The target is a DUF2555 domain-containing protein from Cyanobacteriota: MKALHFSRQEIEKITDTELAALATRLEQDEYTSPFEGLQDWHLLRAIAFQRPEMIEPYLYLLDLEAYDEA

The starting design is an 85-residue minibinder: SSPEEEFAEYIIEKYRENGYEVAMEELKNKIEELLRKIKEKGIDTKGAEKPLRKFVNELDLDNLSEEEAKERFELVFSILMSMLQ

The two are predicted to dock like this:
């Protein structure tokens, strides 16, 4: 509760369609204001904490590195 | 009041008392301090650094109301604190 601005109820109500739209905005990175990009990034991260199975296809947008090359 | 509100009011007071450049320097210093603490916990900050850098570089306190500035500072602090948890 204290760790997040987004309520648990708000995150629970997010549909697959809304998540796909959020992911598209983050992927295109065509925000007119960096504040809006920061808000979208924050929302995606909040979803990842509360609904991890829903967010799994979009984790790459949180810039989590996977490297295993030598 | 909440830690997010206290953070925002701290930066706004720096702006009121010392002006734009002092407030922005303090904001940058606080963000760097929190990112360092997050990195010390082994948490990857790369995803947040780009949007935070864009935010700081484009922030124009002289053209924001105090309520608009408070909203932005509270968001920044909330993001960083959520990474620490």
């Amino acid at each position: 509760m204290k760790a997040l601005h987004f309520s648990r109820q708000e995150i629970e109500k997010i549909t697959d369609t809304e998540l796909a739209a959020l992911a598209t905005r983050l992927e295109q990175d065509e925000y007119t204001s960096p504040f809006e990009g920061l808000q979208d990034w924050h929302l995606l991260r909040a979803i990842a904490f509360q609904r991890p199975e829903m967010i799994e296809p979009y984790l790459y947008l949180l810039d989590l590195e996977a490297y295993d090359e030598a | 009041s909440s830690p997010e509100e206290e953070f925002a009011e701290y930066i706004i007071e720096k702006y009121r008392e010392n002006g734009y450049e002092v407030a922005m320097e303090e904001l940058k210093n606080k963000i760097e301090e929190l990112l360092r603490k997050i990195k010390e916990k082994g948490i990857d900050t790369k995803g947040a650094e780009k949007p935070l850098r864009k935010f700081v570089n484009e922030l124009d306190l002289d053209n924001l109301s105090e309520e608009e500035a408070k909203e932005r500072f509270e968001l920044v602090f909330s993001i960083l604190m959520s990474m620490l948890q």

The site centres on a hydrophobic patch formed by target P34, F35, L38 and W41, bordered by polar D29, Q39, H42 and R45. The binder lays helices 3 and 4 across it. All structures and effects here are computed predictions, and none has been measured in a lab. Every substitution is in the binder, and each mutant is compared with its parent, the best design so far.

What do P51R and E74M do? Binder P51, in helix 3, rests on target L38, while E74, in helix 4, has no steady partner. The pair is predicted to be very helpful, and this mutant becomes the parent. The arginine forms a salt bridge with target D29 and lies against W41, and the methionine reaches target M1 and L4. Charge pairing and added hydrophobic contact may both contribute.

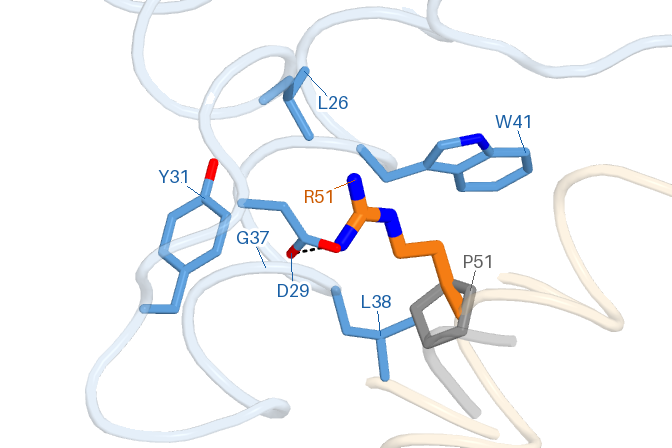
P51R near target D29, L38 and W41, with the old side chain gray, the new one orange and target residues blue. Dashes in these pictures mark polar contacts in a single prediction; only those that persist from model to model count as bonds in the text.

How do Y10E and R51P fare? Binder Y10, in helix 1, makes no regular contact with the target, while R51 touches target D29 and W41. They are predicted to be very harmful, so the parent stays. Proline still meets target W41 but cannot form the salt bridge, a likely cause of the drop.

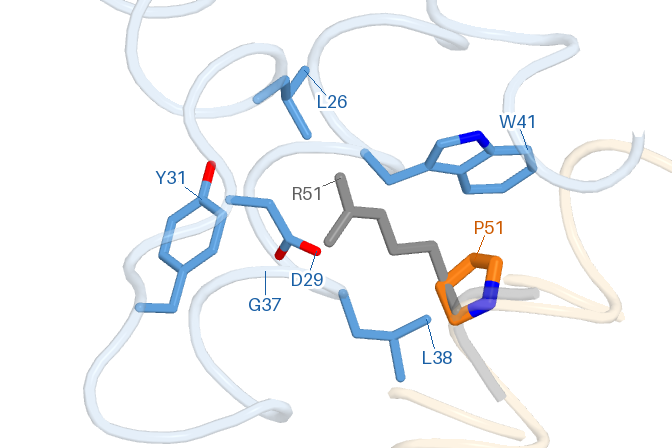
R51P beside target D29, L38 and W41.

What about D44K, A48V and S82D? Binder loop residue D44 touches target L64, A48 sits against target W41, and S82 hydrogen-bonds to target R45. The set is predicted to be harmless, with no gain to carry forward. Valine keeps the tryptophan contact, while the lysine only grazes target D63 and the aspartate skims H42 and R45, perhaps too loosely for charge pairing to count.

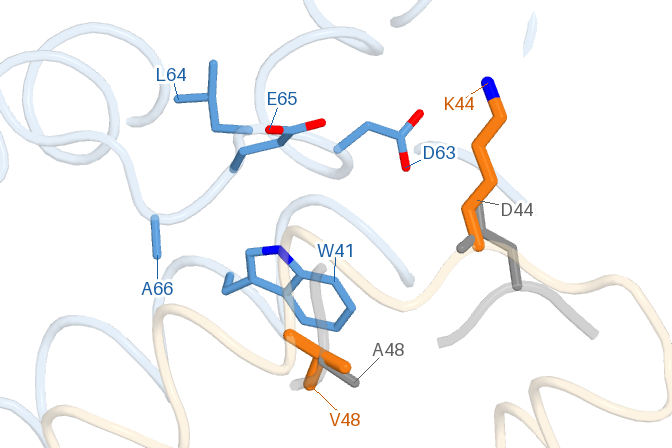
D44K and A48V with target W41, D63 and L64.

What follows from E71D, R72I and M74F in helix 4? Binder E71 touches target M1 and F35, R72 touches target F35, and M74 meets target M1 and L4. This combination is predicted to be harmful and is dropped. The contacts with target M1 vanish, as does the bridge from binder R51 to target D29, and either loss could matter.

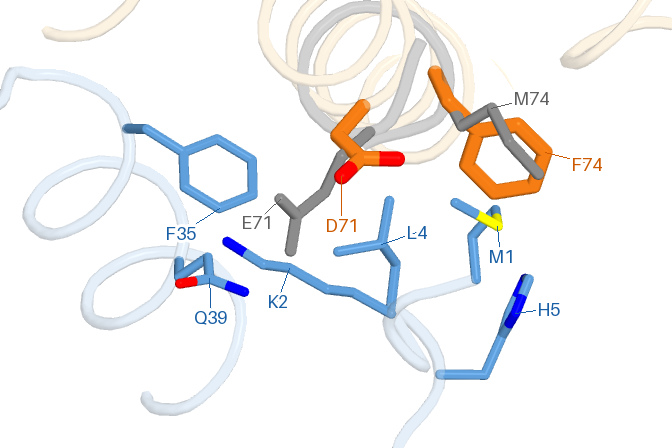
E71D and M74F with target M1, L4 and F35.

Suppose the substitutions are A48V and L75F: what happens? Binder A48 touches target W41, and L75 nestles among target L4, F35, L38, Q39 and H42. The pair is predicted to be harmless, leaving the parent in place. Both larger side chains keep the same partners, while binder F55 and E71 each lose one, so extra bulk seems to bring no net benefit.

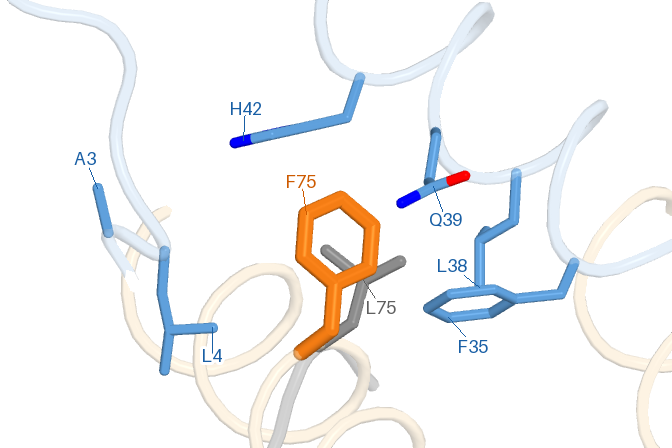
L75F among target L4, F35, L38, Q39 and H42.

Where do R72F and M74L lead? Binder R72 lies on target F35, and M74 on target M1 and L4. Together they are predicted to be harmful, and neither is kept. Phenylalanine retains target F35, but leucine reaches only L4. Binder R51 again loses its salt bridge, suggesting that changes on helix 4 can disturb how helix 3 sits.

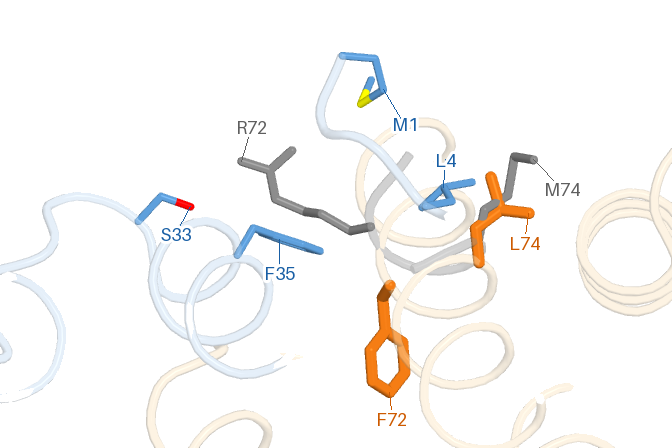
M74L and R72F near target M1, L4 and F35.

What if L75F comes with I79V? Binder L75 occupies the pocket around target F35 and L38, and I79, a helical turn away, touches target L38 and H42. This pairing is predicted to be helpful and gives the next parent. The ring adds target A3, valine keeps H42, and binder K50 gains a salt bridge to target D29. Since L75F brought no gain alongside A48V, the smaller neighbour may make room for the ring, though I79V is never tested alone.

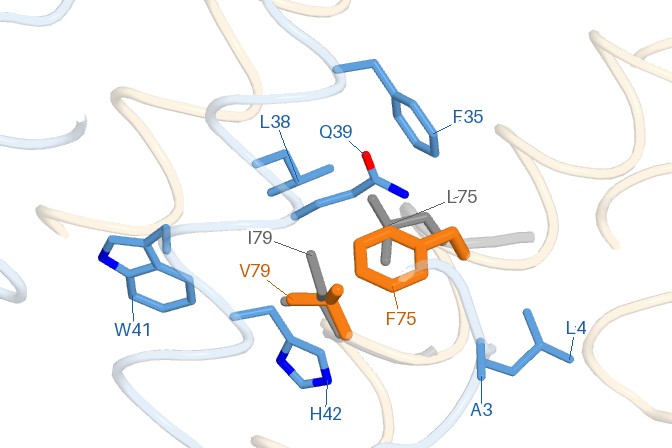
L75F and I79V with target A3, F35, L38 and H42.

How does the interface respond to G47M, A48Y and M83Q? Binder G47 brushes target W41, L62 and L64, A48 touches target W41, and M83 lies against target W41 and R45. The trio is predicted to be very harmful and is discarded. No reliable binding arrangement emerges, so new contacts are unknown. Crowding or lost hydrophobic cover around target W41 is a possible cause.

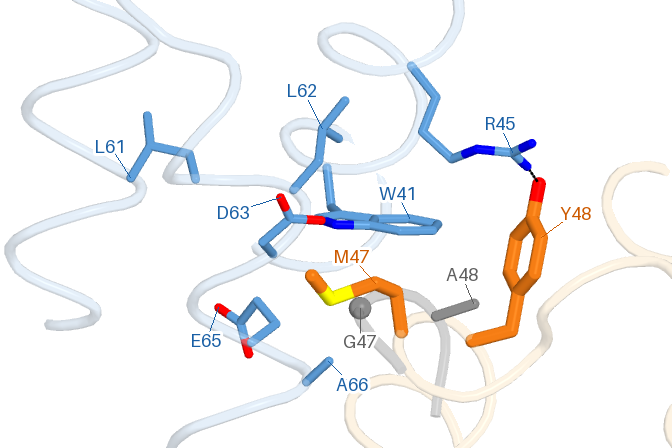
G47M and A48Y near target W41, R45 and L62.

What comes of R72F and M81E? Binder R72 touches target F35, while M81, also in helix 4, has no consistent target partner. These substitutions are predicted to be very harmful, and the parent stands. The mutant cannot be placed with confidence, so contacts offer no explanation. A charge at position 81 might upset the binder's own packing, but R72F may share the blame.

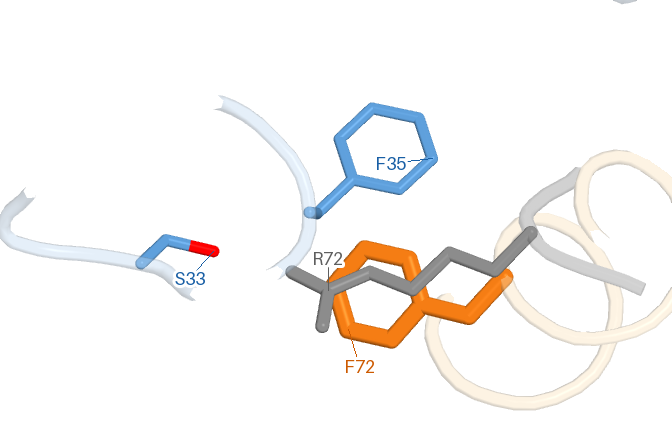
R72F beside target S33 and F35.

And D44S, R51E and F75Y? Binder D44 sits near the similarly charged target D63, R51 bonds to target D29 and the L26 backbone, and F75 fills the pocket by target F35 and L38. The set is predicted to be very harmful and is rejected, with no trustworthy model of the complex. Plausibly the glutamate repels target D29, or the tyrosine hydroxyl is costly to bury.

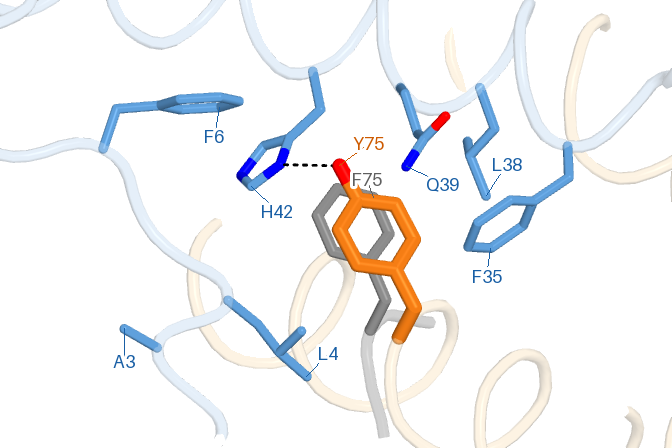
F75Y among target L4, F35, L38 and H42.

What is the effect of D44K, G47K and S78V? Binder D44 faces target D63, G47 lightly touches target W41, L62 and L64, and S78 hydrogen-bonds to the target L4 backbone. The combination is predicted to be helpful, making this mutant the parent. Binder K47 lies along target W41, L62 and D63 and hydrogen-bonds to the Y60 backbone. Binder K44 meets target D63, which also gains hydrogen bonds from the backbone of binder residues 46 to 48. The valine settles against target L4 and H5. Engaging this acidic loop probably helps, although no single substitution can be credited.

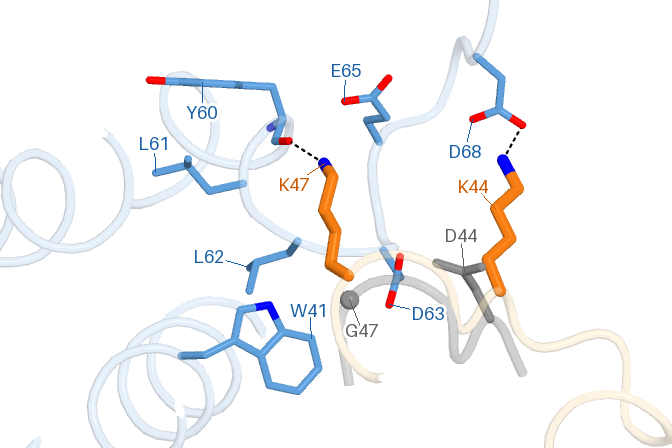
G47K and D44K with target W41, Y60, L62 and D63.

How do R51K and F55Y compare with this parent? Binder R51 bonds to target D29 and the L26 backbone while covering L38 and W41, and binder F55 touches target F35. The pair is predicted to be very harmful and is set aside. Lysine keeps target D29 and W41 but loses L26 and L38, while tyrosine touches P34 and F35. Positive charge alone may be insufficient at position 51, or the new hydroxyl may suit the hydrophobic patch poorly.

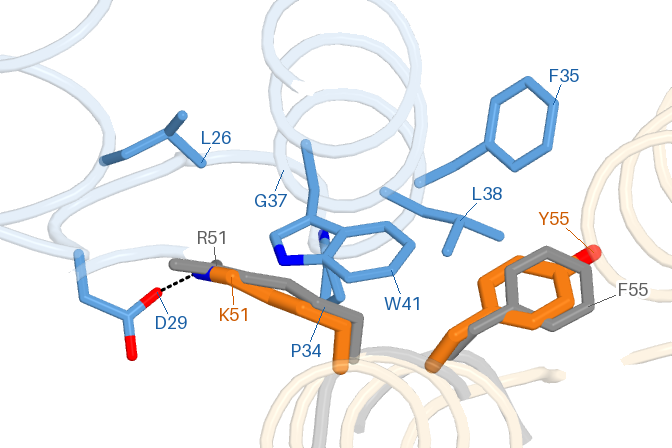
R51K and F55Y with target L26, D29, P34 and F35.

Do N63K and R72Q change anything? Binder N63 is a loop residue without a steady target contact, and R72 leans on target F35. They are predicted to be harmless, and the parent is retained. The lysine finds no partner and glutamine still meets target F35, so that contact apparently needs no charge.

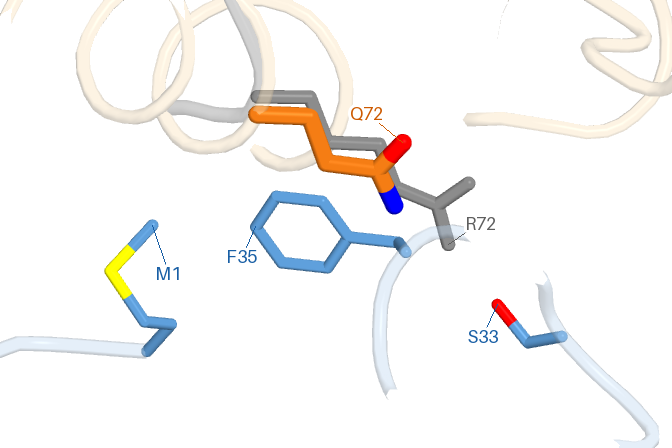
R72Q near target M1, S33 and F35.

What happens with K44S, E58S and R72H? The old side chains touch target D63, P34 and F35, respectively. This set is predicted to be harmful and goes no further. All those partners remain, and binder S44 even adds a hydrogen bond to target D63, so the contacts do not explain the decline.

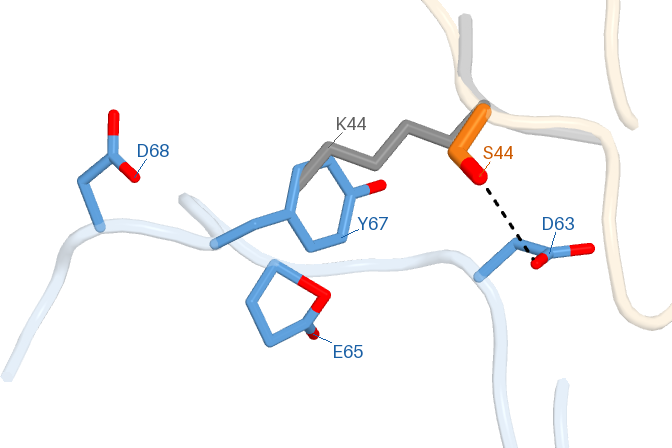
K44S beside target D63 and E65.

How about Y10E with R72Q? Binder Y10 has no lasting target contact, and R72 rests on target F35. The pair is predicted to be harmless but is not adopted. Glutamine keeps that contact, and the glutamate gains none. Tolerance of Y10E here points to R51P as the cause of the earlier drop, although the parent differs.

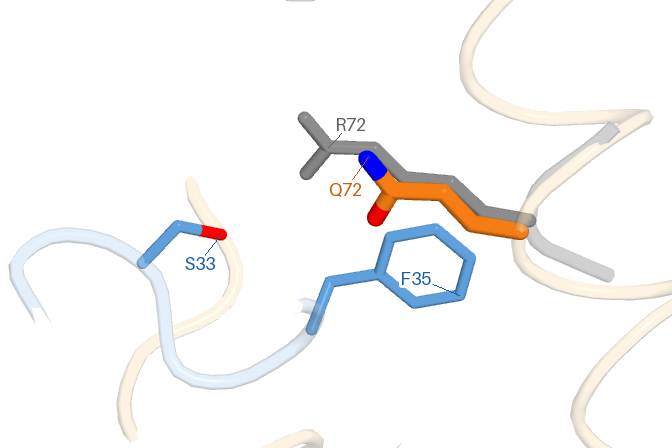
R72Q with target S33 and F35.

What do K44S, A48V and R51V bring? Binder K44 touches target D63, A48 meets target W41 and D63, and R51 engages target L26, D29, L38 and W41. They are predicted to be harmful, so the parent holds. Binder S44 and V48 keep their partners, but V51 retains only target L38 and W41, and binder K50 also lets go of target D29. The missing polar bonds are the likeliest cause.

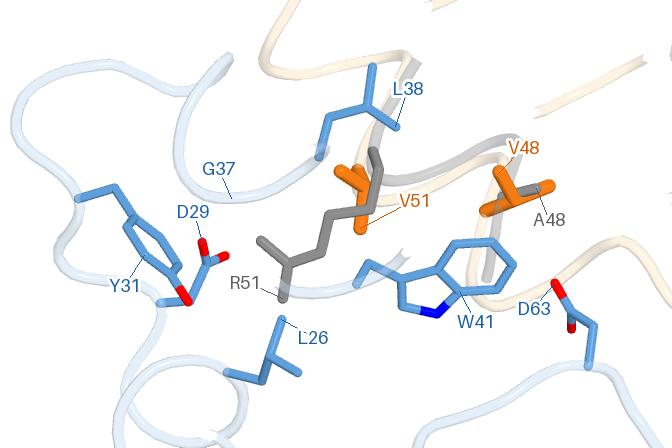
R51V and A48V with target D29, L38, W41 and D63.

What results from E17K and R72Q? Binder E17, in helix 1, has no regular target partner, while R72 touches target F35. These substitutions are predicted to be harmless, and the parent is unchanged. The lysine makes no steady contact and glutamine stays on target F35, which probably explains why little changes.

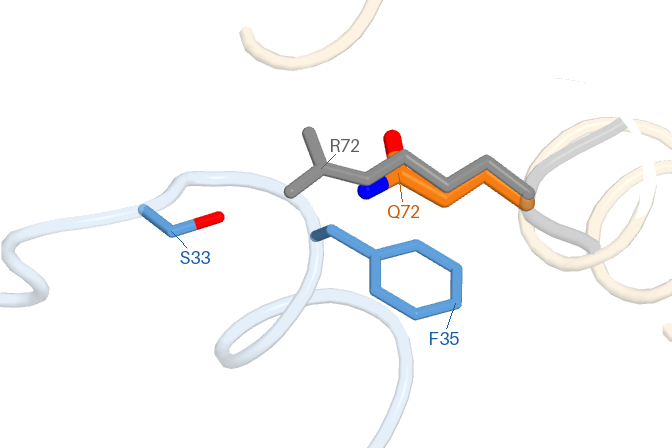
R72Q next to target S33 and F35.

The best design overall carries D44K, G47K, P51R, E74M, L75F, S78V and I79V. Its interface is modelled with confidence and is predicted to be far better than the starting one.

Its sequence is: SSPEEEFAEYIIEKYRENGYEVAMEELKNKIEELLRKIKEKGIKTKKAEKRLRKFVNELDLDNLSEEEAKERFMFVFVVLMSMLQ

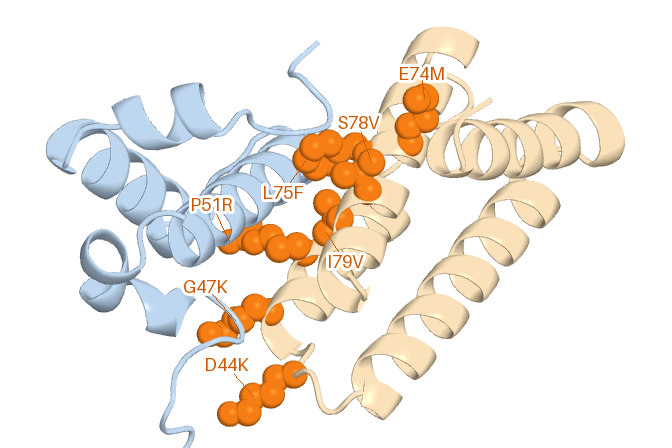
The whole final complex, with the target pale blue, the binder pale orange and side chains that differ from the start as orange spheres.

For this target, the predictions favor a hydrophobic centre with positive charges along its acidic edges. At binder position 51 they favor arginine, which can pair with target D29, bond to the L26 backbone and cover L38 and W41 at once. Binder K50 and K54 reinforce that charge pairing. On helix 4, they favor F75 beside a small V79 over target L38 and H42, with M74 and V78 against target L4 and M83 on target W41. Lysines at binder positions 44 and 47 suit the target loop around D63, and a small side chain at position 48 fits against target W41.

The predictions disfavor mutants that replace binder R51, even with lysine, or exchange M74 for leucine or phenylalanine. Tyrosine at binder position 48, 55 or 75, glutamate at 81 and glutamine at 83 also warrant caution, though each appears only alongside other substitutions. Binder position 72 accepts arginine or glutamine, whereas mutants with isoleucine, phenylalanine or histidine there all fare worse. Binder positions 10, 17 and 63, which make no steady target contact, appear to tolerate changes in charge.